# Reading the interface between a minibinder and a cyanobacterial DNA polymerase subunit beta

The target, DNA polymerase subunit beta from Cyanobacteriota (possibly one domain of it): MTHSLSPTRVSGGITGNSEHLPEEQRLAPQEFELSVGQIFDRLQTTPEAISNFCHKWQIAELALFGSVLREDFRAEGEDPSDIDVLYLFSAEANYGLEIFEMQEQLETLFDRKVDFVSKKAILNSRNWLRRQNILNSHRIIYHAR

The starting design, a 63-residue minibinder: NPIEELFTPEGIRRNAYLIRKMLKQLPEMIEKFLRRVEELGEDIEDAFSDMLRNFMANAFGLN

This is the structural model for those sequences.
């Protein structure tokens, strides 16, 4: 099954032997959830293109958060949704203003506006509610080996 | 010497190019900040701090 971006790690989208949970908990999991294929359809690109981008820029981890993972994502129309992206560089990387070049390259790749957000900045944020919401709901689409 | 490369004609042109990319993103950063406060109800000081922290991470390599 190849529809999940992170089927083997911490994702609950893969079989987790949860069929014996109480019925109330099972009704709660009717929340909206995307397959891997649906996510990349929204990104208008491929896992290979993302891997090439991340390798080029020494990105160790790239994840999505925000509306791109939800039902309220606006793919087209007068006010299309941005793609919210959470990045983490490998230890060797040392960039400054090049980040804005990366952001523009991602916007070209996704054919859509991108919010390119530092994971380190989120981890250090005093806005604990936003920090928790992002970290609990984000979805990794690339992880370097 | 990487610092000396910043002051060559190529270095100056490269930095101006990157600064142009940065300036292009500022209006959108501000618009997103306003939306988080006005539409999502985030605390204004927290939202501003988050915007500034992410900008510093992006612009100054604190990432």
């Amino acid at each position: 099954m190849t529809h999940s971006l992170s089927p083997t790690r911490v994702s609950g989208g893969i079989t987790g032997n949860s069929e014996h949970l109480p019925e109330e908990q099972r009704l709660a999991p009717q929340e909206f959830e995307l397959s891997v294929g649906q996510i990349f359809d929204r990104l208008q690109t491929t896992p290979e293109a993302i891997s090439n981008f991340c390798h080029k820029w020494q990105i160790a981890e790239l994840a999505l958060f925000g509306s791109v993972l939800r039902e309220d994502f606006r793919a087209e129309g007068e006010d299309p949704s941005d793609i919210d992206v959470l990045y983490l560089f490998s230890a060797e990387a040392n960039y400054g203003l090049e980040i804005f070049e990366m952001q523009e390259q991602l916007e070209t790749l996704f054919d859509r506006k991108v919010d390119f957000v530092s994971k380190k900045a989120i981890l250090n944020s005093r806005n604990w509610l936003r920090r928790q919401n992002i970290l609990n709901s984000h979805r990794i689409i690339y992880h370097a080996r | 010497n990487p610092i000396e490369e910043l002051f060559t004609p190529e270095g100056i042109r490269r930095n101006a190019y990157l600064i142009r990319k940065m300036l292009k993103q500022l209006p959108e950063m501000i618009e997103k900040f306003l939306r988080r406060v006005e539409e999502l109800g985030e605390d204004i000081e927290d939202a501003f701090s988050d915007m500034l922290r992410n900008f510093m991470a992006n612009a100054f390599g604190l990432n």

The site includes a target helix where hydrophobic Leu97, Ile99 and Phe100 sit beside acidic Glu101 and Glu104. It continues across Asp82 and a strand running from Val114 to Ser118, then reaches a polar stretch from Ser125 to Arg130. The binder meets this surface mainly with its second and third helices.

All structures and outcomes here are computed rather than measured, with effects on binding judged from models of the complex. Each candidate is made from, and compared with, the best design so far, called the reference.

## 1. Aspartate 50 to leucine

Changing aspartate 50 to leucine, in the binder's third helix, gives a predicted loss. Asp50 hydrogen-bonds to the target's Ser125 and Asn127, whereas leucine rests against Ile122 and Arg130. Binder Glu42 also trades its bond to Asn127 for a salt bridge with Arg130. The new contacts apparently do not repay the disruption of this polar network.

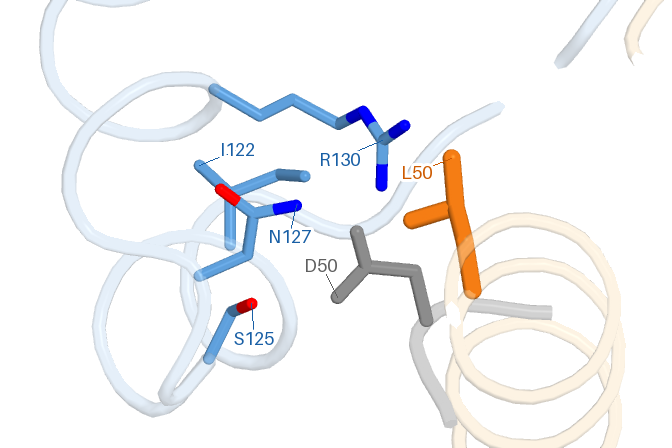
Aspartate 50 to leucine, with the old side chain gray, the new one orange, and target Ile122, Ser125, Asn127 and Arg130 blue. Throughout, dashed lines are the polar contacts of just the one model drawn; the text goes by what most predictions agree on, which may be fewer bonds.

## 2. Lysine 32 to serine

With lysine 32 changed to serine in the second helix, the candidate ranks lower. Lys32 forms salt bridges with the target's Asp82 and Asp115. The new complex is too uncertain to read, but a short, neutral serine could not be expected to replace those charge pairs.

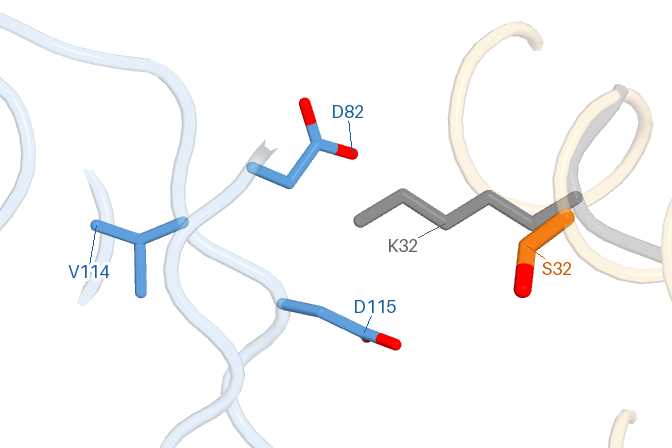
Lysine 32 to serine, beside target Asp82, Val114 and Asp115.

## 3. Arginine 53 to lysine

Changing arginine 53 to lysine in the third helix leaves predicted affinity about level. Arginine lies against the target's Ala121 and Asn124, while lysine only grazes Asn124. That packing seems to contribute little, and the starting design remains the reference.

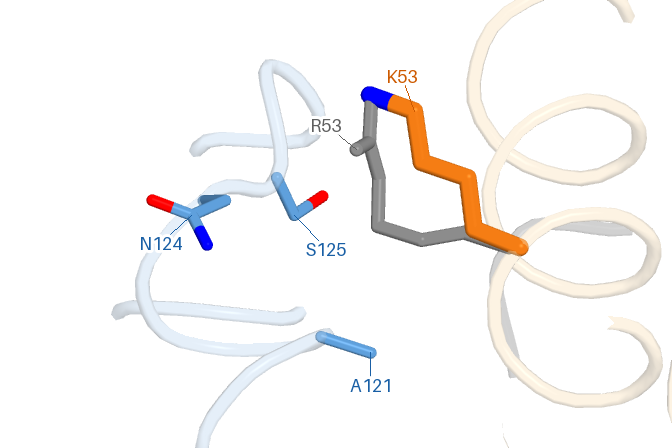
Arginine 53 to lysine, near target Ala121, Asn124 and Ser125.

## 4. Glutamate 42 to alanine

The change of glutamate 42 to alanine, in the loop between the second and third helices, brings a large predicted loss. Glu42 hydrogen-bonds to target Asn127, which alanine's methyl group cannot do. The bond may help anchor this end of the binder, though the candidate yields no reliable structure to check.

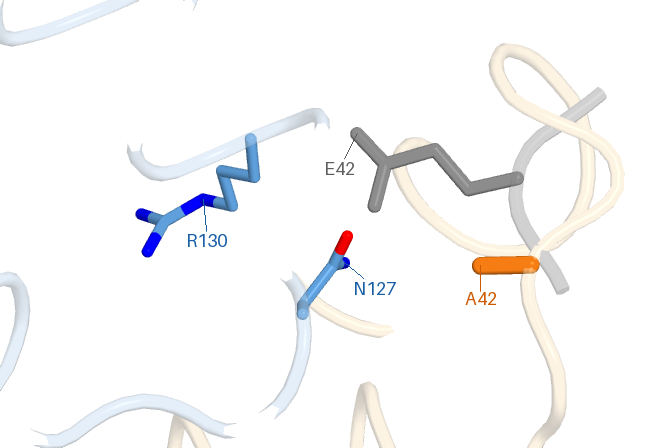
Glutamate 42 to alanine, with target Asn127 and Arg130.

## 5. Leucine 18 to isoleucine

When leucine 18 changes to isoleucine in the second helix, predicted affinity falls. Leucine touches the target's Leu97, Glu98 and Glu101, but isoleucine reaches only Leu97. Binder Arg14 also loses its salt bridge to Glu101. The two side chains are the same size, so branching nearer the backbone probably makes a poorer fit.

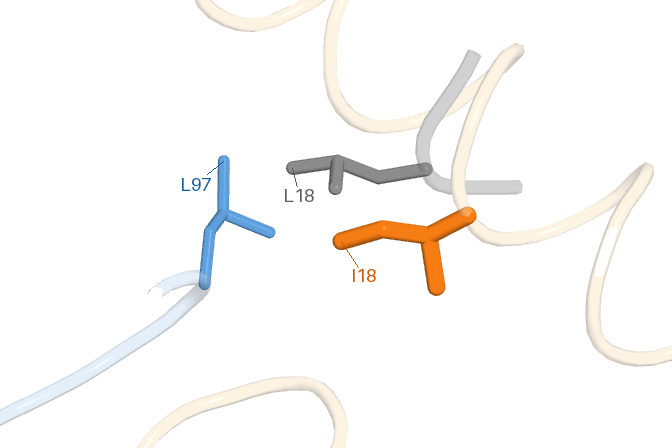
Leucine 18 to isoleucine beside target Leu97, with the old binder laid onto the new pose.

## 6. Lysine 32 to histidine and alanine 59 to leucine

This candidate changes lysine 32 to histidine and alanine 59 to leucine, and comes out far behind in the prediction. The model cannot place it with confidence. Histidine, shorter and mostly neutral, likely serves the target's aspartate pair poorly, while leucine may crowd the spot where third-helix Ala59 meets target Phe100. Either or both could be responsible.

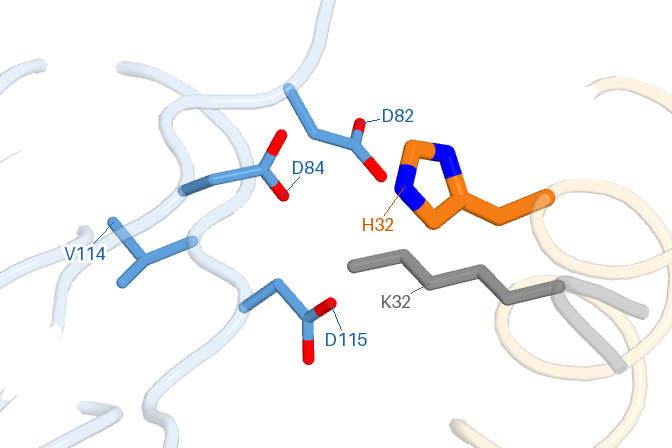
Lysine 32 to histidine, among target Asp82, Asp84, Val114 and Asp115.

## 7. Lysine 24 to leucine and asparagine 58 to glutamate

Changing lysine 24 to leucine along with asparagine 58 to glutamate makes predicted affinity fall sharply. In the reference, second-helix Lys24 pairs with target Glu104. Third-helix Asn58 hydrogen-bonds to the target's Tyr87 and Phe116 backbone while nestling against Ile99 and Phe100. Losing a salt bridge and putting a charge beside hydrophobic residues are both plausible costs, but no trustworthy arrangement emerges to distinguish them.

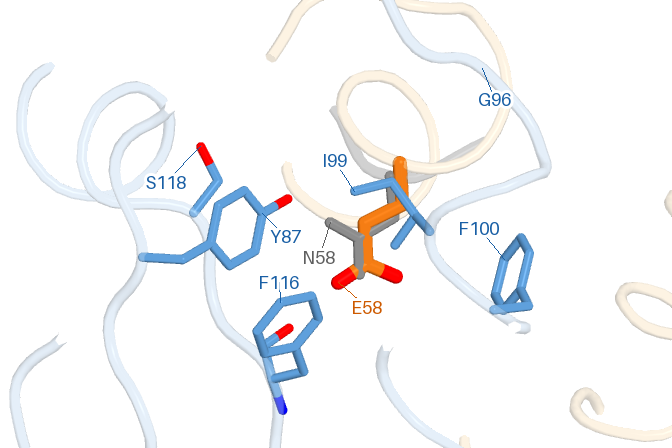
Asparagine 58 to glutamate, with target residues including Tyr87, Ile99, Phe100 and Phe116.

## 8. Arginine 53 to methionine and asparagine 58 to glutamine

Here arginine 53 changes to methionine and asparagine 58 to glutamine, and the ranking hardly moves. Met53 makes no lasting contact. Gln58 loses target Tyr87 but keeps Ile99, Phe100 and the hydrogen bond to the Phe116 backbone, while binder Arg14 gains a salt bridge to target Glu98. Either neutral amide seems workable at position 58, although opposing effects could be cancelling. Neither change is kept.

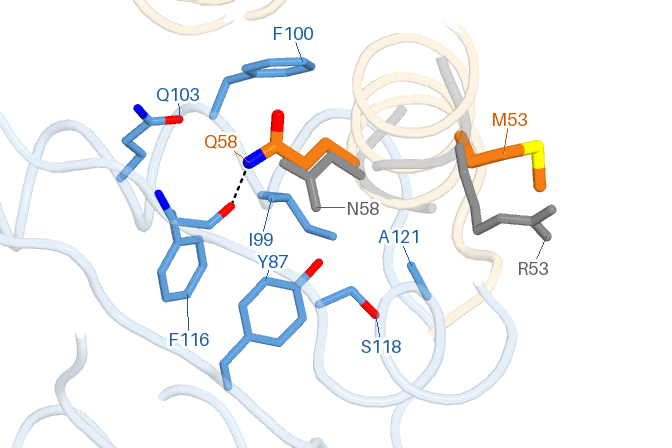
Asparagine 58 to glutamine and arginine 53 to methionine, with target residues including Tyr87, Phe100, Phe116 and Ala121.

## 9. Lysine 32 to arginine and arginine 53 to methionine

Changing lysine 32 to arginine together with arginine 53 to methionine gives a large predicted gain. Arg32 keeps the salt bridges to target Asp82 and Asp115 and adds a hydrogen bond to the Val114 backbone. Met53 only brushes target Ala121.

Arginine's broad guanidinium group can donate hydrogen bonds in several directions, which plausibly suits two carboxylates beside a backbone carbonyl. Neither change is tested alone, however, so the gain belongs to the pair. This candidate becomes the reference.

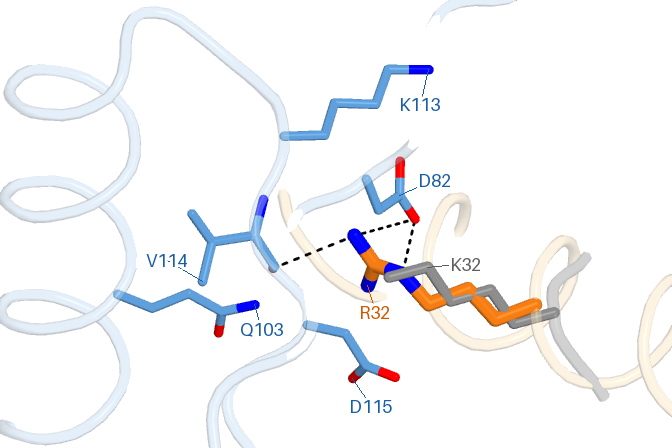
Lysine 32 to arginine, with target Asp82, Gln103, Lys113, Val114 and Asp115.

## 10. Tyrosine 17 to glutamate

With tyrosine 17 changed to glutamate in the second helix, the candidate comes out ahead in the prediction. Tyr17 leans on target Glu101. Glutamate has no consistent target partner, and binder Lys21 now packs against Glu101. These contacts do not readily explain the gain, particularly with an acid placed near an acidic surface. Glu17 joins Arg32 and Met53 in the reference.

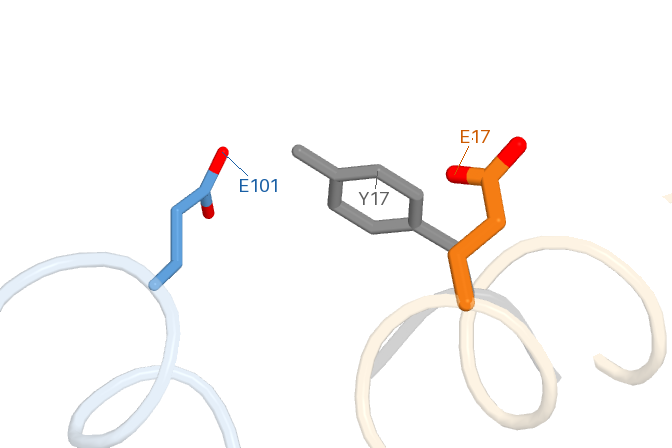
Tyrosine 17 to glutamate, near target Glu101.

## 11. Arginine 32 to asparagine and alanine 57 to threonine

A candidate changing arginine 32 to asparagine and alanine 57 to threonine ranks far lower. Asn32 scarcely reaches the target's aspartates, losing the salt bridges and the Val114 bond. Third-helix Thr57, like alanine, only skims target Ser118 and Ala121, and binder Asn54 loses its bond to the target's Phe116 backbone. The result fits a need for a long cation at position 32, though threonine may share the blame.

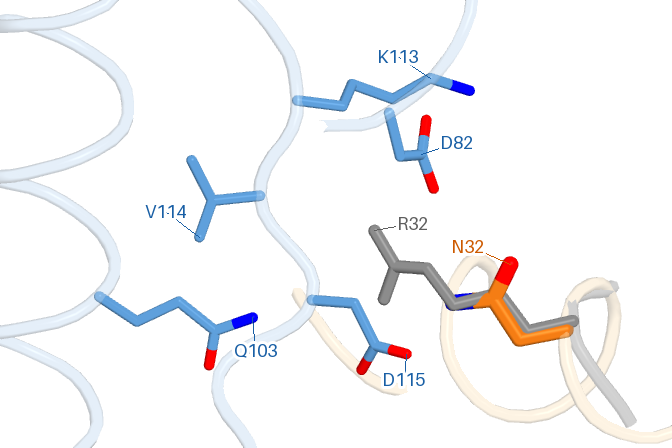
Arginine 32 to asparagine, with target Asp82, Gln103, Lys113, Val114 and Asp115.

## 12. Methionine 22 to phenylalanine and glutamine 25 to tyrosine

Two second-helix changes, methionine 22 to phenylalanine and glutamine 25 to tyrosine, produce a predicted loss. Phe22 still meets target Phe100. Tyr25 extends its packing to the target's Glu104 and Glu107 but gives up a hydrogen bond to Gln103. Meanwhile binder Phe55 and Asn58 lose touch with Phe100, and Asn54 loses its bond to the Phe116 backbone. The bulkier rings may win contacts for one helix at the other's expense.

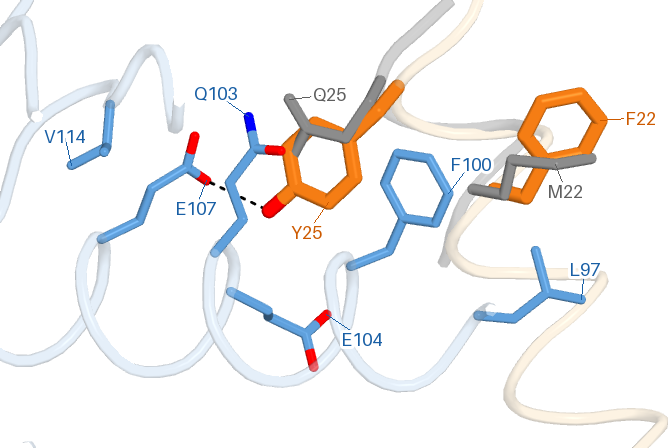
Glutamine 25 to tyrosine and methionine 22 to phenylalanine, with target residues including Phe100, Gln103, Glu104 and Glu107.

## 13. Arginine 14 to valine and alanine 57 to arginine

On changing arginine 14 to valine and alanine 57 to arginine, predicted affinity falls steeply. Valine cannot reproduce the salt bridge from second-helix Arg14 to target Glu101, and arginine may be too large where Ala57 sits close to target Tyr87, Ser118 and Ala121. The binder's placement is uncertain, so both explanations remain inferences.

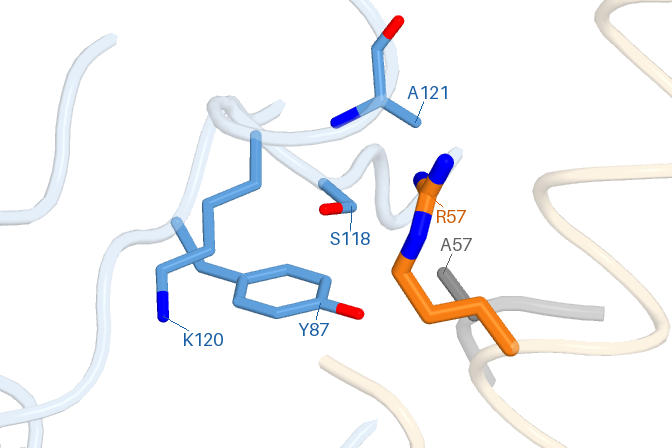
Alanine 57 to arginine near target Tyr87, Ser118, Lys120 and Ala121, with the candidate laid onto the reference's pose.

## 14. Lysine 21 to leucine

Changing lysine 21 to leucine in the second helix is roughly neutral in the prediction. Leucine preserves the packing against the target's Phe100, Glu101 and Glu104. It cannot form lysine's salt bridge to Glu104, but binder Lys24 picks one up, perhaps compensating. The reference keeps Lys21.

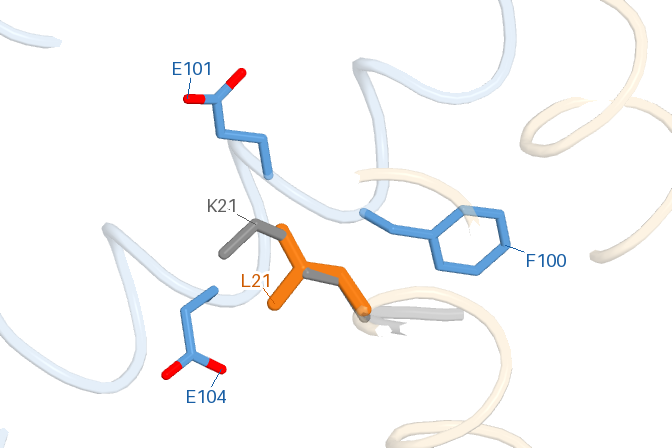
Lysine 21 to leucine, beside target Phe100, Glu101 and Glu104.

## 15. Alanine 59 to lysine

The candidate changing alanine 59 to lysine comes out behind in the prediction. Alanine sits against target Phe100, whereas lysine makes only glancing contact with Tyr95 and Gly96. Among other shifts, binder Asn58 gains contact with Tyr95 but loses its hydrogen bond to Tyr87 and its packing against Ile99. A long, charged side chain seems to unsettle this hydrophobic corner.

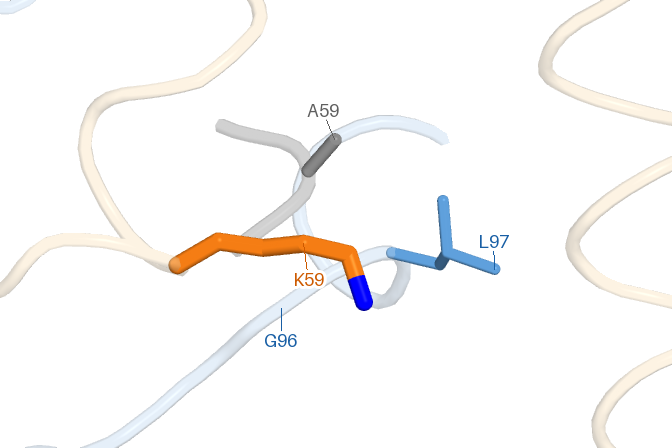
Alanine 59 to lysine near target Gly96 and Leu97, with the old binder laid onto the new pose.

## 16. Arginine 36 to glutamine and glycine 61 to asparagine

Together, the changes of arginine 36 to glutamine and glycine 61 to asparagine give a large predicted loss. Second-helix Arg36 packs against target Arg130 despite their like charges, and glutamine nearly loses that contact. Asn61, in the binder's closing loop, adds hydrogen bonds to target Asn94 and the Tyr95 backbone. Less repulsion and more bonds look favorable, so the contacts leave the result unexplained. Arginine's packing or glycine's backbone freedom may matter.

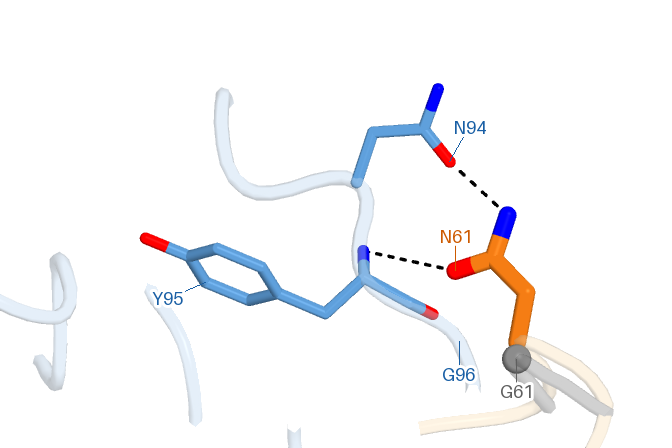
Glycine 61 to asparagine, with target Asn94, Tyr95 and Gly96.

## The final design

The best design is candidate 10, which ranks far higher than the start in the prediction. It carries tyrosine 17 to glutamate, lysine 32 to arginine and arginine 53 to methionine.

Its sequence: NPIEELFTPEGIRRNAELIRKMLKQLPEMIERFLRRVEELGEDIEDAFSDMLMNFMANAFGLN

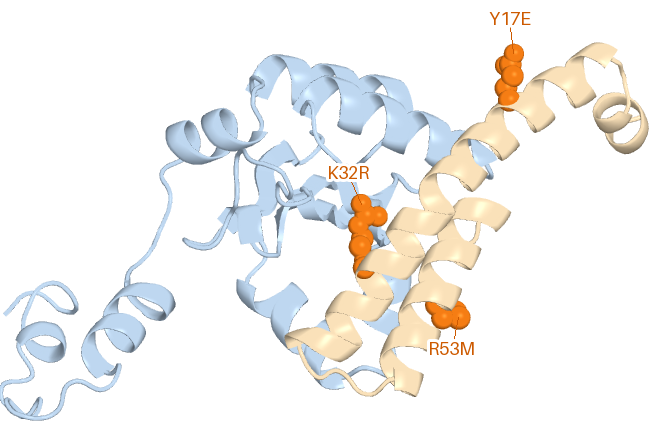
The final complex, with the target pale blue, the binder pale orange, and side chains that differ from the start as orange spheres.

## What this target wants from a binder

The predictions favor a long, positive side chain at binder position 32, with arginine in the best design engaging the target's Asp82, Asp115 and Val114 backbone. Facing the target's polar loop around Asn127, they favor hydrogen-bond acceptors, as supplied by binder Glu42 and Asp50.

Around target Leu97 and Phe100, fit appears to count for more than bulk. The models favor keeping binder Leu18, Met22, Gln25 and a small Ala59, with a neutral amide at 58 to reach the target's Phe116 backbone. Glutamate ranks above tyrosine at binder position 17, for unclear reasons. Position 53 looks tolerant, and position 21 accepts leucine as well as lysine.

The predictions argue against short, neutral residues at 32, alanine at 42, leucine at 50, isoleucine at 18 and lysine at 59. Other warnings come only from paired changes and are less certain: aromatic rings at 22 and 25, larger residues at 57, an acid at 58, and the removal of binder Arg14, Lys24, Arg36 or Gly61.